# A nanobody against a DUF3168 domain protein

The target is a DUF3168 domain-containing protein from Alphaproteobacteria, and the sequence used here may be just one domain of it. The site is mostly helical. One stretch, around target A16, A19 and L20, offers small nonpolar side chains. Another, from D72 to D84, mixes nonpolar and charged residues, with E105 on a nearby strand.

Target sequence: MNLKADLRARLAADTAIAALVGNAVSWFEKNRADGYPCLILNTIEPGRDYTHEGPDGLDNPRIQFDCYGTTDVQADALALAVRDEMEGSGVWGGSRFGPGFLESENSFTEGEQDGGQRLYRVSLDFTFYHSAI

Starting nanobody: QVQLVESGGGVVQAGGSLRLSCAASGSDFSLLIMAWYRQAPGNVRRLVAAIGFDPSITNYEDSVRGRFTISRDNAENTVSLQMNSLKPEDTAIYYCNVIGFNRRGRRRTDSWGQGTQVTVSS

A model of the two together, with the target as the first chain:
Amino acid sequence: MNLKADLRARLAADTAIAALVGNAVSWFEKNRADGYPCLILNTIEPGRDYTHEGPDGLDNPRIQFDCYGTTDVQADALALAVRDEMEGSGVWGGSRFGPGFLESENSFTEGEQDGGQRLYRVSLDFTFYHSAI
Amino acid sequence: QVQLVESGGGVVQAGGSLRLSCAASGSDFSLLIMAWYRQAPGNVRRLVAAIGFDPSITNYEDSVRGRFTISRDNAENTVSLQMNSLKPEDTAIYYCNVIGFNRRGRRRTDSWGQGTQVTVSS
Repeated sequence: MNLKADLRARLAADTAIAALVGNAVSWFEKNRADGYPCLILNTIEPGRDYTHEGPDGLDNPRIQFDCYGTTDVQADALALAVRDEMEGSGVWGGSRFGPGFLESENSFTEGEQDGGQRLYRVSLDFTFYHSAI
Repeated sequence: QVQLVESGGGVVQAGGSLRLSCAASGSDFSLLIMAWYRQAPGNVRRLVAAIGFDPSITNYEDSVRGRFTISRDNAENTVSLQMNSLKPEDTAIYYCNVIGFNRRGRRRTDSWGQGTQVTVSS
């Protein structure tokens, strides 16, 4: 069971996210073949939880969702779609996801240098419970 | 807030073509994500195709990929679904769906058309 693969699949299956970024959802860095807009995922805290019975397979990670657009409207729309999806819960692949909680949201402008394309980024940090099923 | 008018459904023989159209009013169309869903009898409503803000970003259900084409015309506030090589299993009620984003409230909203019947006979 792989949280990273299952979270990517969850996000890629959402209608609004897919309509905004297509298949451009990836961990850590944008795939070279992908364009913008795109969604990049990073683990901020792996969130390993233990009980007095030992590790129970229940984690509470903090994941950062970097929502890139070539306009501020695209980045904002992607961020809202991600927020809406991550506040829900369900099962994808071999993973059960609890409701997500937005921990932070920050906006940035990137990438414009000497006539290069300006990028807009909204970074969302979510925490959620995750377990293998 | 967003009103949707669907058209173009009907009865066609297998192998034929239809073009569905959905006109949206009451919102800035350029901020909307548009999609077509379908619901066959006894089944849940399922995504057929979606088109993003950038009309070059499209997504299709596997069973329609290569046969159906979604497109949008922002000047006319219209989304279309060109359906070619139709099969009996494409028979369903087709629904236009638009997703708007309320930036002030940081919420999305979904709007749905009334549905248009597509029937593909053998």

All structures and changes in binding described here come from computation, not experiment. Residues are numbered sequentially along each chain, without an antibody numbering scheme. Each design is made from the best one so far, called the parent, and compared with it.

In the starting model, binder I33 and F53 cover the area around target L20, while binder F101 lies against target A77, L80 and A81. Three CDR3 arginines, R103, R106 and R108, pair with the target's acidic residues, and framework Y37 hydrogen-bonds to target T15.

## CDR2 and the middle of CDR3

Design 1 combines I51F, G52D, F101M and R103N, and scores far below the parent. It has no reliable modelled pose, so only the old contacts can be read. Binder I51 and G52 just graze target A19, F101 covers A77, L80 and A81, and R103 forms salt bridges with D72 and D76. Losing that charge pairing or crowding CDR2 could each be costly, but the swaps cannot be separated.

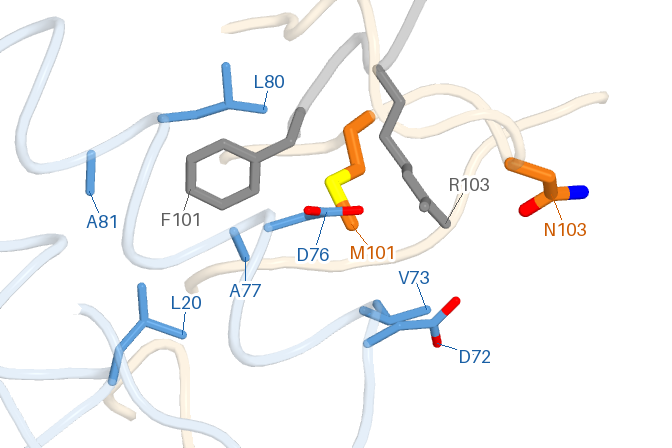
F101M and R103N laid onto the parent's pose near target D72, D76, A77 and L80, with old side chains gray, new ones orange and target residues blue. Each close-up shows one of several predicted models, with close polar atoms joined by dashes; the description keeps to bonds found in a majority of the models.

Design 2 makes the single swap N59A, and computed binding drops sharply. In the parent, this CDR2 asparagine rests against target A18 and hydrogen-bonds to its backbone. The variant cannot be placed with confidence. Alanine probably has too little side chain to keep either interaction.

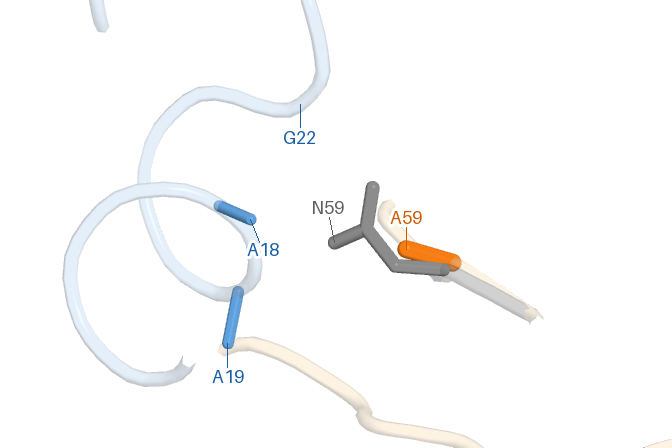
N59A laid onto the parent's pose beside target A18, A19 and G22.

With N59Y, design 3 scores about level with the parent, which stays in place. The tyrosine still lies against target A18 but gives up the backbone hydrogen bond. That bond therefore seems dispensable when a larger side chain maintains the contact.

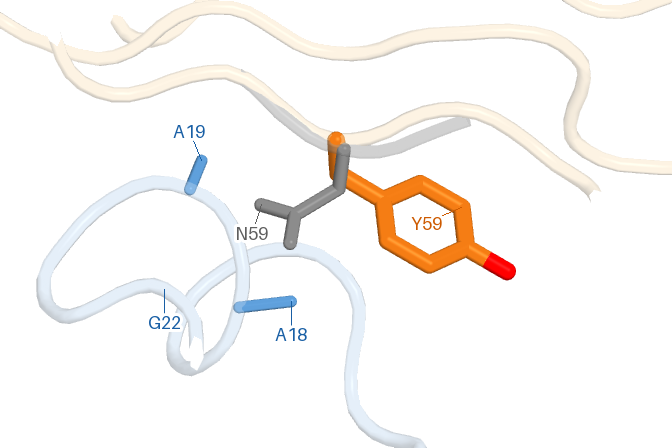
N59Y beside target A18, A19 and G22.

Design 4 carries G52S, I57L and R108H, for a large predicted loss. In the parent, binder G52 sits at the edge of target A19, I57 touches L20 and P37, and R108 pairs with D14 and D84. Histidine is shorter than arginine and mostly uncharged, so it may fail to hold those aspartates. The model gives no dependable pose, however, and either CDR2 swap could also be responsible.

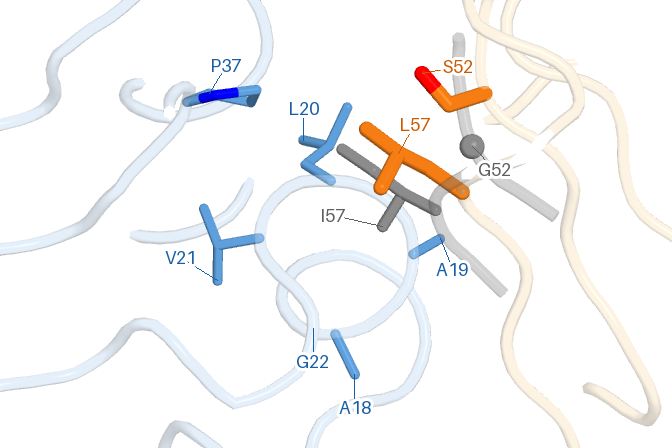
I57L and G52S near target A19, L20 and P37.

F101I alone, in design 5, makes predicted binding much weaker. The parent's ring spreads across target A77, L80 and A81, whereas the variant finds no convincing placement. Isoleucine is just as nonpolar, which points to shape: it branches close to the backbone and may not extend across this shallow patch.

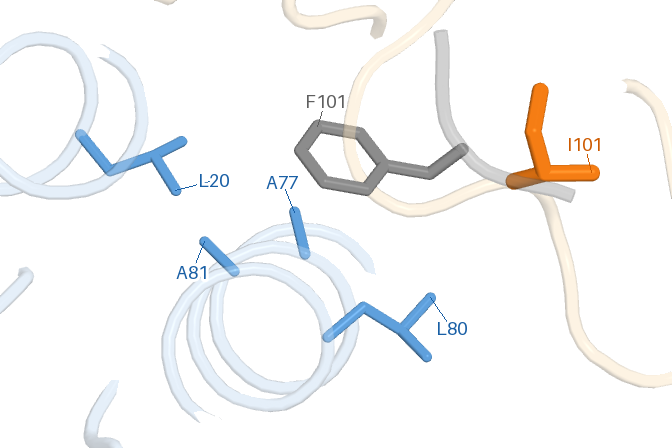
F101I near target L20, A77, L80 and A81.

## CDR1 and the rim of the site

Design 6 brings together L31F, I33T and F53I, and computed binding goes down steeply. All three replace nonpolar contacts: binder L31 with target V73, I33 with A16, A19 and L20, and F53 with L20, V73 and Q74. Threonine would bring a hydroxyl onto a greasy surface, and the other swaps change side-chain bulk. Without a trustworthy pose, no one swap can be blamed.

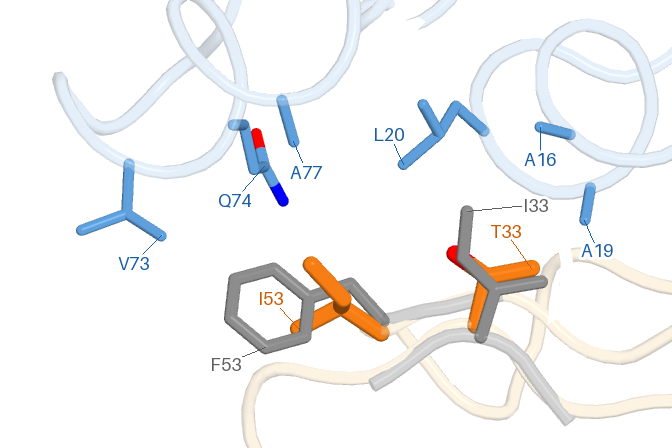
I33T and F53I laid onto the parent's pose near target A16, A19, L20 and V73.

Design 7, with N59D, F101L and R107S, scores far below the parent. Its placement on the target is uncertain. Aspartate cannot donate a hydrogen bond as binder N59 can, which may matter at the backbone of target A18. Leucine also offers less surface than F101 to target A77, L80 and A81, while binder R107 only brushes L80 to begin with. Their separate effects are unknown.

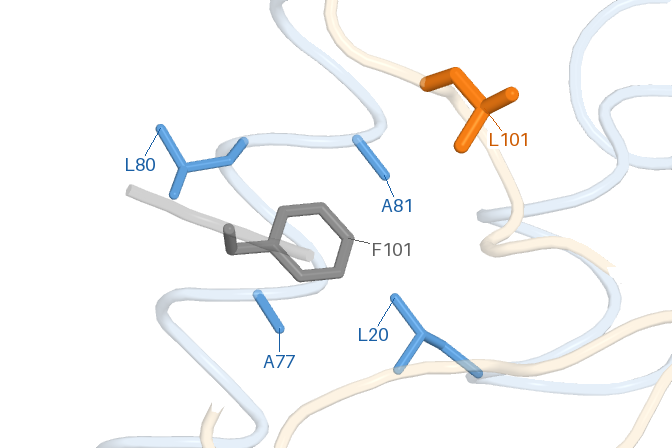
F101L laid onto the parent's pose near target A77, L80 and A81.

In design 8, I33M gives a large predicted loss. The parent's isoleucine fits against target A16, A19 and L20, and the methionine variant does not settle into a reliable pose. A longer, more flexible chain is plausibly too much for a position this close to the helix.

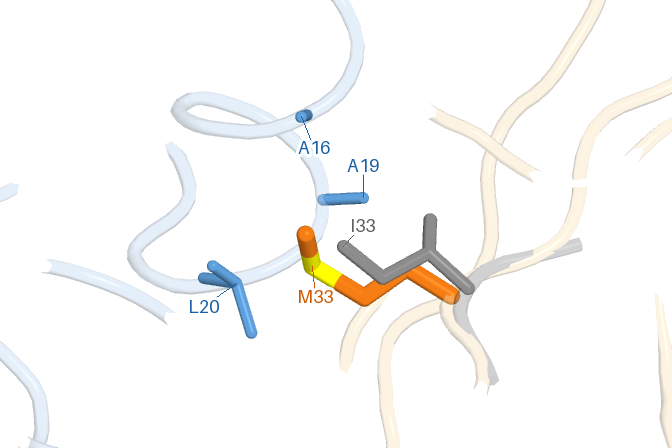
I33M laid onto the parent's pose against target A16, A19 and L20.

Design 9 introduces N59K, and computed binding goes up, making it the new parent. Like tyrosine, lysine keeps contact with target A18 without the asparagine's hydrogen bond. Its long carbon chain can lie along the alanine and leave the charge exposed. Reaching A18 thus appears to matter, though the contacts do not show why lysine outscores asparagine and tyrosine.

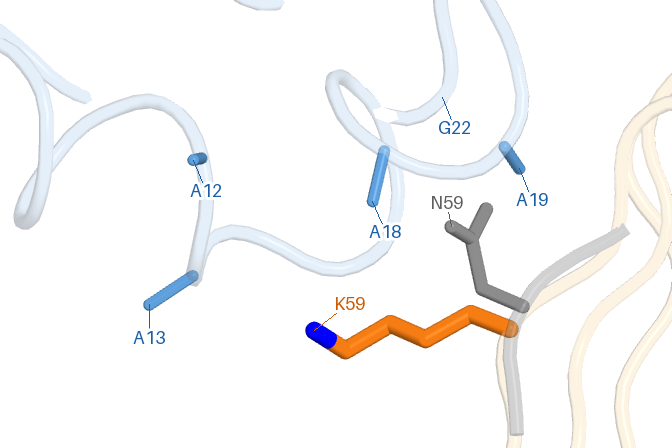
N59K near target A12, A13, A18 and A19.

## Along the CDR3 loop

G105R, in design 10, brings a predicted gain and is carried forward. Neither the glycine nor the arginine touches the target consistently. Elsewhere, binder F53 picks up contacts with target L20 and A77, and the backbone of binder R106 forms a hydrogen bond to target R83. The effect is probably indirect, perhaps because replacing a flexible glycine restricts the loop's shape.

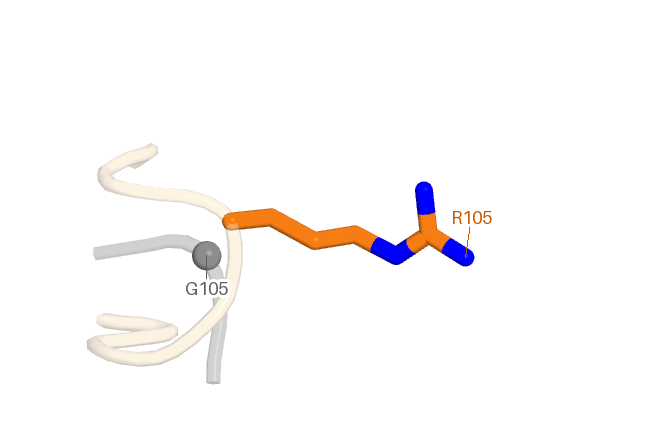
G105R, with no target residue close enough to be drawn.

Design 11 combines L31I, F101L and R107E, and predicted binding is essentially unchanged, so the swaps are not kept. Binder position 31 grazes target V73 before and after, position 107 loses its faint contact with L80, and F53 gains one with V73. Leucine at 101 covers the same target residues as phenylalanine: A77, L80 and A81. A ring is therefore not essential in this setting, although the companion swaps could be masking a cost.

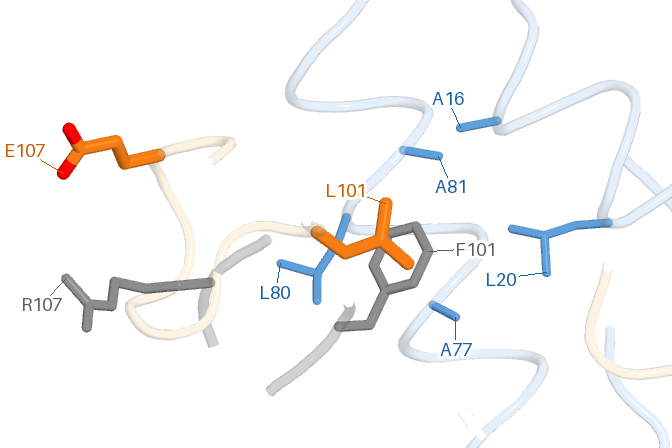
F101L and R107E near target A77, L80 and A81.

R106A leaves design 12 about even with the parent, and the arginine stays. Binder R106 forms a salt bridge with target E105 and a backbone hydrogen bond to target R83, but also holds its positive charge close to R83. Alanine loses all of this and only skims target L80 and R83. The lost attraction and the relieved repulsion may roughly cancel.

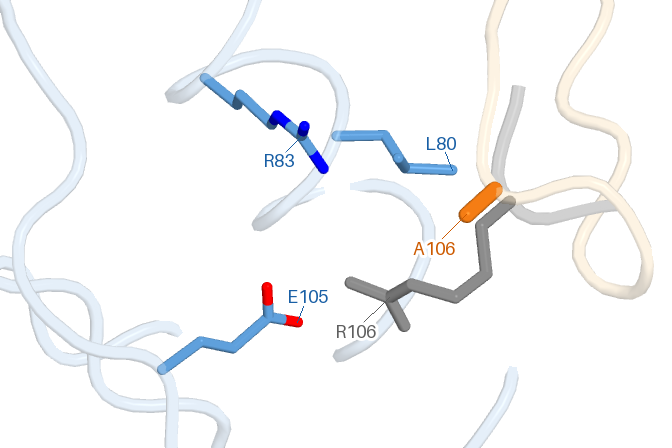
R106A near target L80, R83 and E105.

Design 13 carries L32A, M34L, N102D and R108K, and scores above the parent, which it replaces. Binder positions 32 and 34 make no lasting target contact in either form, and D102 gains only a light touch on target L80. K108 preserves the arginine's packing and salt bridge with target D84, so either positive residue seems to serve. Binder F53 gains target Q74 while F101 loses A81. These small shifts do not explain the gain or single out a swap.

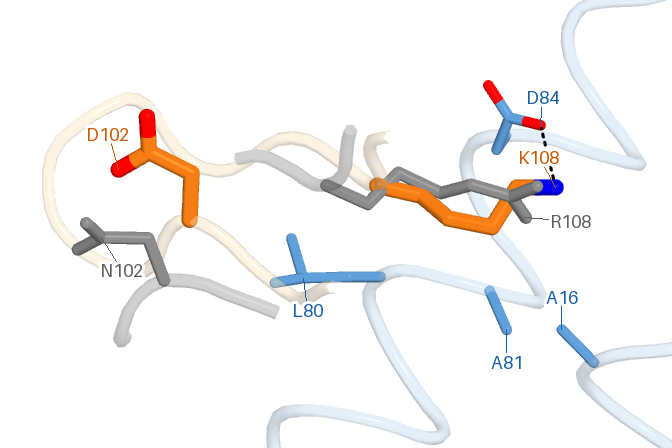
R108K and N102D near target L80, A81 and D84.

With F101Y, design 14 has weaker predicted binding and is set aside. Tyrosine contacts target A77 and L80 just as phenylalanine does, and binder F53 even adds a contact with V73. The contacts give no clear cause, but the hydroxyl may be poorly accommodated on a nonpolar patch where it finds no hydrogen-bond partner.

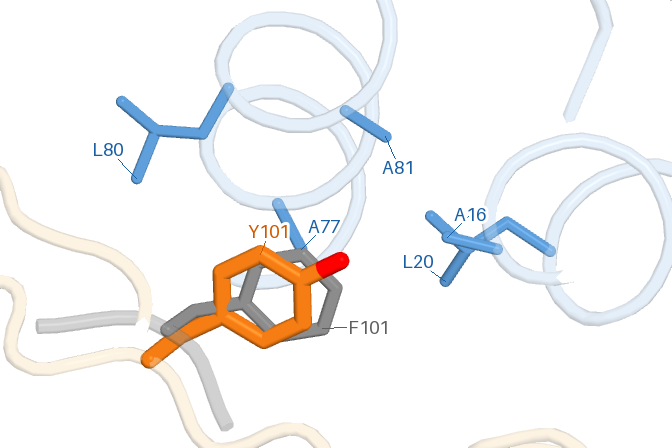
F101Y near target L20, A77 and L80.

## The patch around target L20

Design 15 makes S30R, I33V and F53P, and computed binding goes up, so all three are kept. Binder position 30 has no sustained target contact before or after. V33 retains the isoleucine's contacts with target A16, A19 and L20, while P53 keeps L20 but gives up Q74 and A77. Binder F101 now reaches target L20 and regains A81. The smaller side chains may let it sit closer, and proline may stiffen CDR2, but no swap is tested alone.

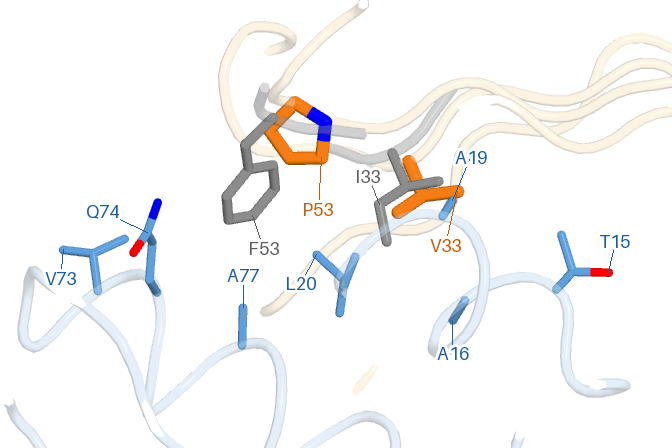
I33V and F53P near target A16, A19, L20 and A77.

## The resulting complex

Design 15 is the best overall, with a confidently modelled interface and predicted binding far stronger than at the start. It carries S30R, L32A, I33V, M34L, F53P, N59K, N102D, G105R and R108K. In this model, binder K59 hydrogen-bonds to the backbone of target A12.

Final nanobody: QVQLVESGGGVVQAGGSLRLSCAASGSDFRLAVLAWYRQAPGNVRRLVAAIGPDPSITKYEDSVRGRFTISRDNAENTVSLQMNSLKPEDTAIYYCNVIGFDRRRRRKTDSWGQGTQVTVSS

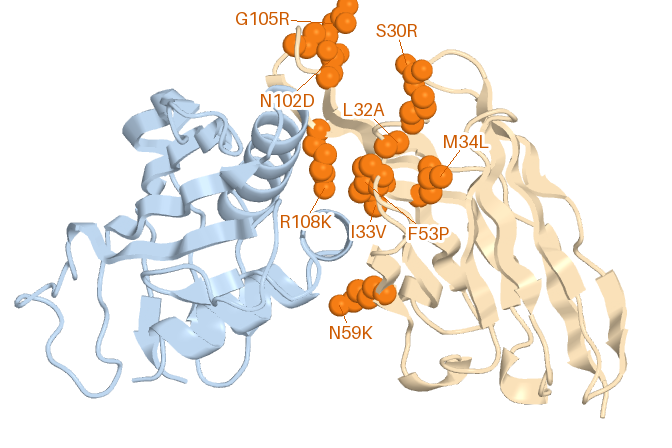
The whole final complex, with the target pale blue, the binder pale orange and side chains that differ from the start as orange spheres.

## What the target wants from a binder

The predictions favor a close, nonpolar fit across both helical stretches. Binder position 33 suits a compact side chain, valine or isoleucine, against target A16, A19 and L20. Position 101 suits phenylalanine across target L20, A77, L80 and A81, with leucine tolerated in one combination. Binder P53, I57 and I99 fill in around this core, and Y37 keeps its hydrogen bond to target T15.

At the edges, the models favor a side chain at binder 59 that reaches the target near A12 and A18, with lysine the best tried. They also retain positive charge at binder 103 for target D72 and D76, and at 108 for D84, though neither is tested alone. The salt bridge from binder 106 appears optional, while arginine is preferred to glycine at 105 despite making no steady contact.

The swaps to avoid, on these predictions, are methionine at binder 33, alanine at 59, and isoleucine or tyrosine at 101.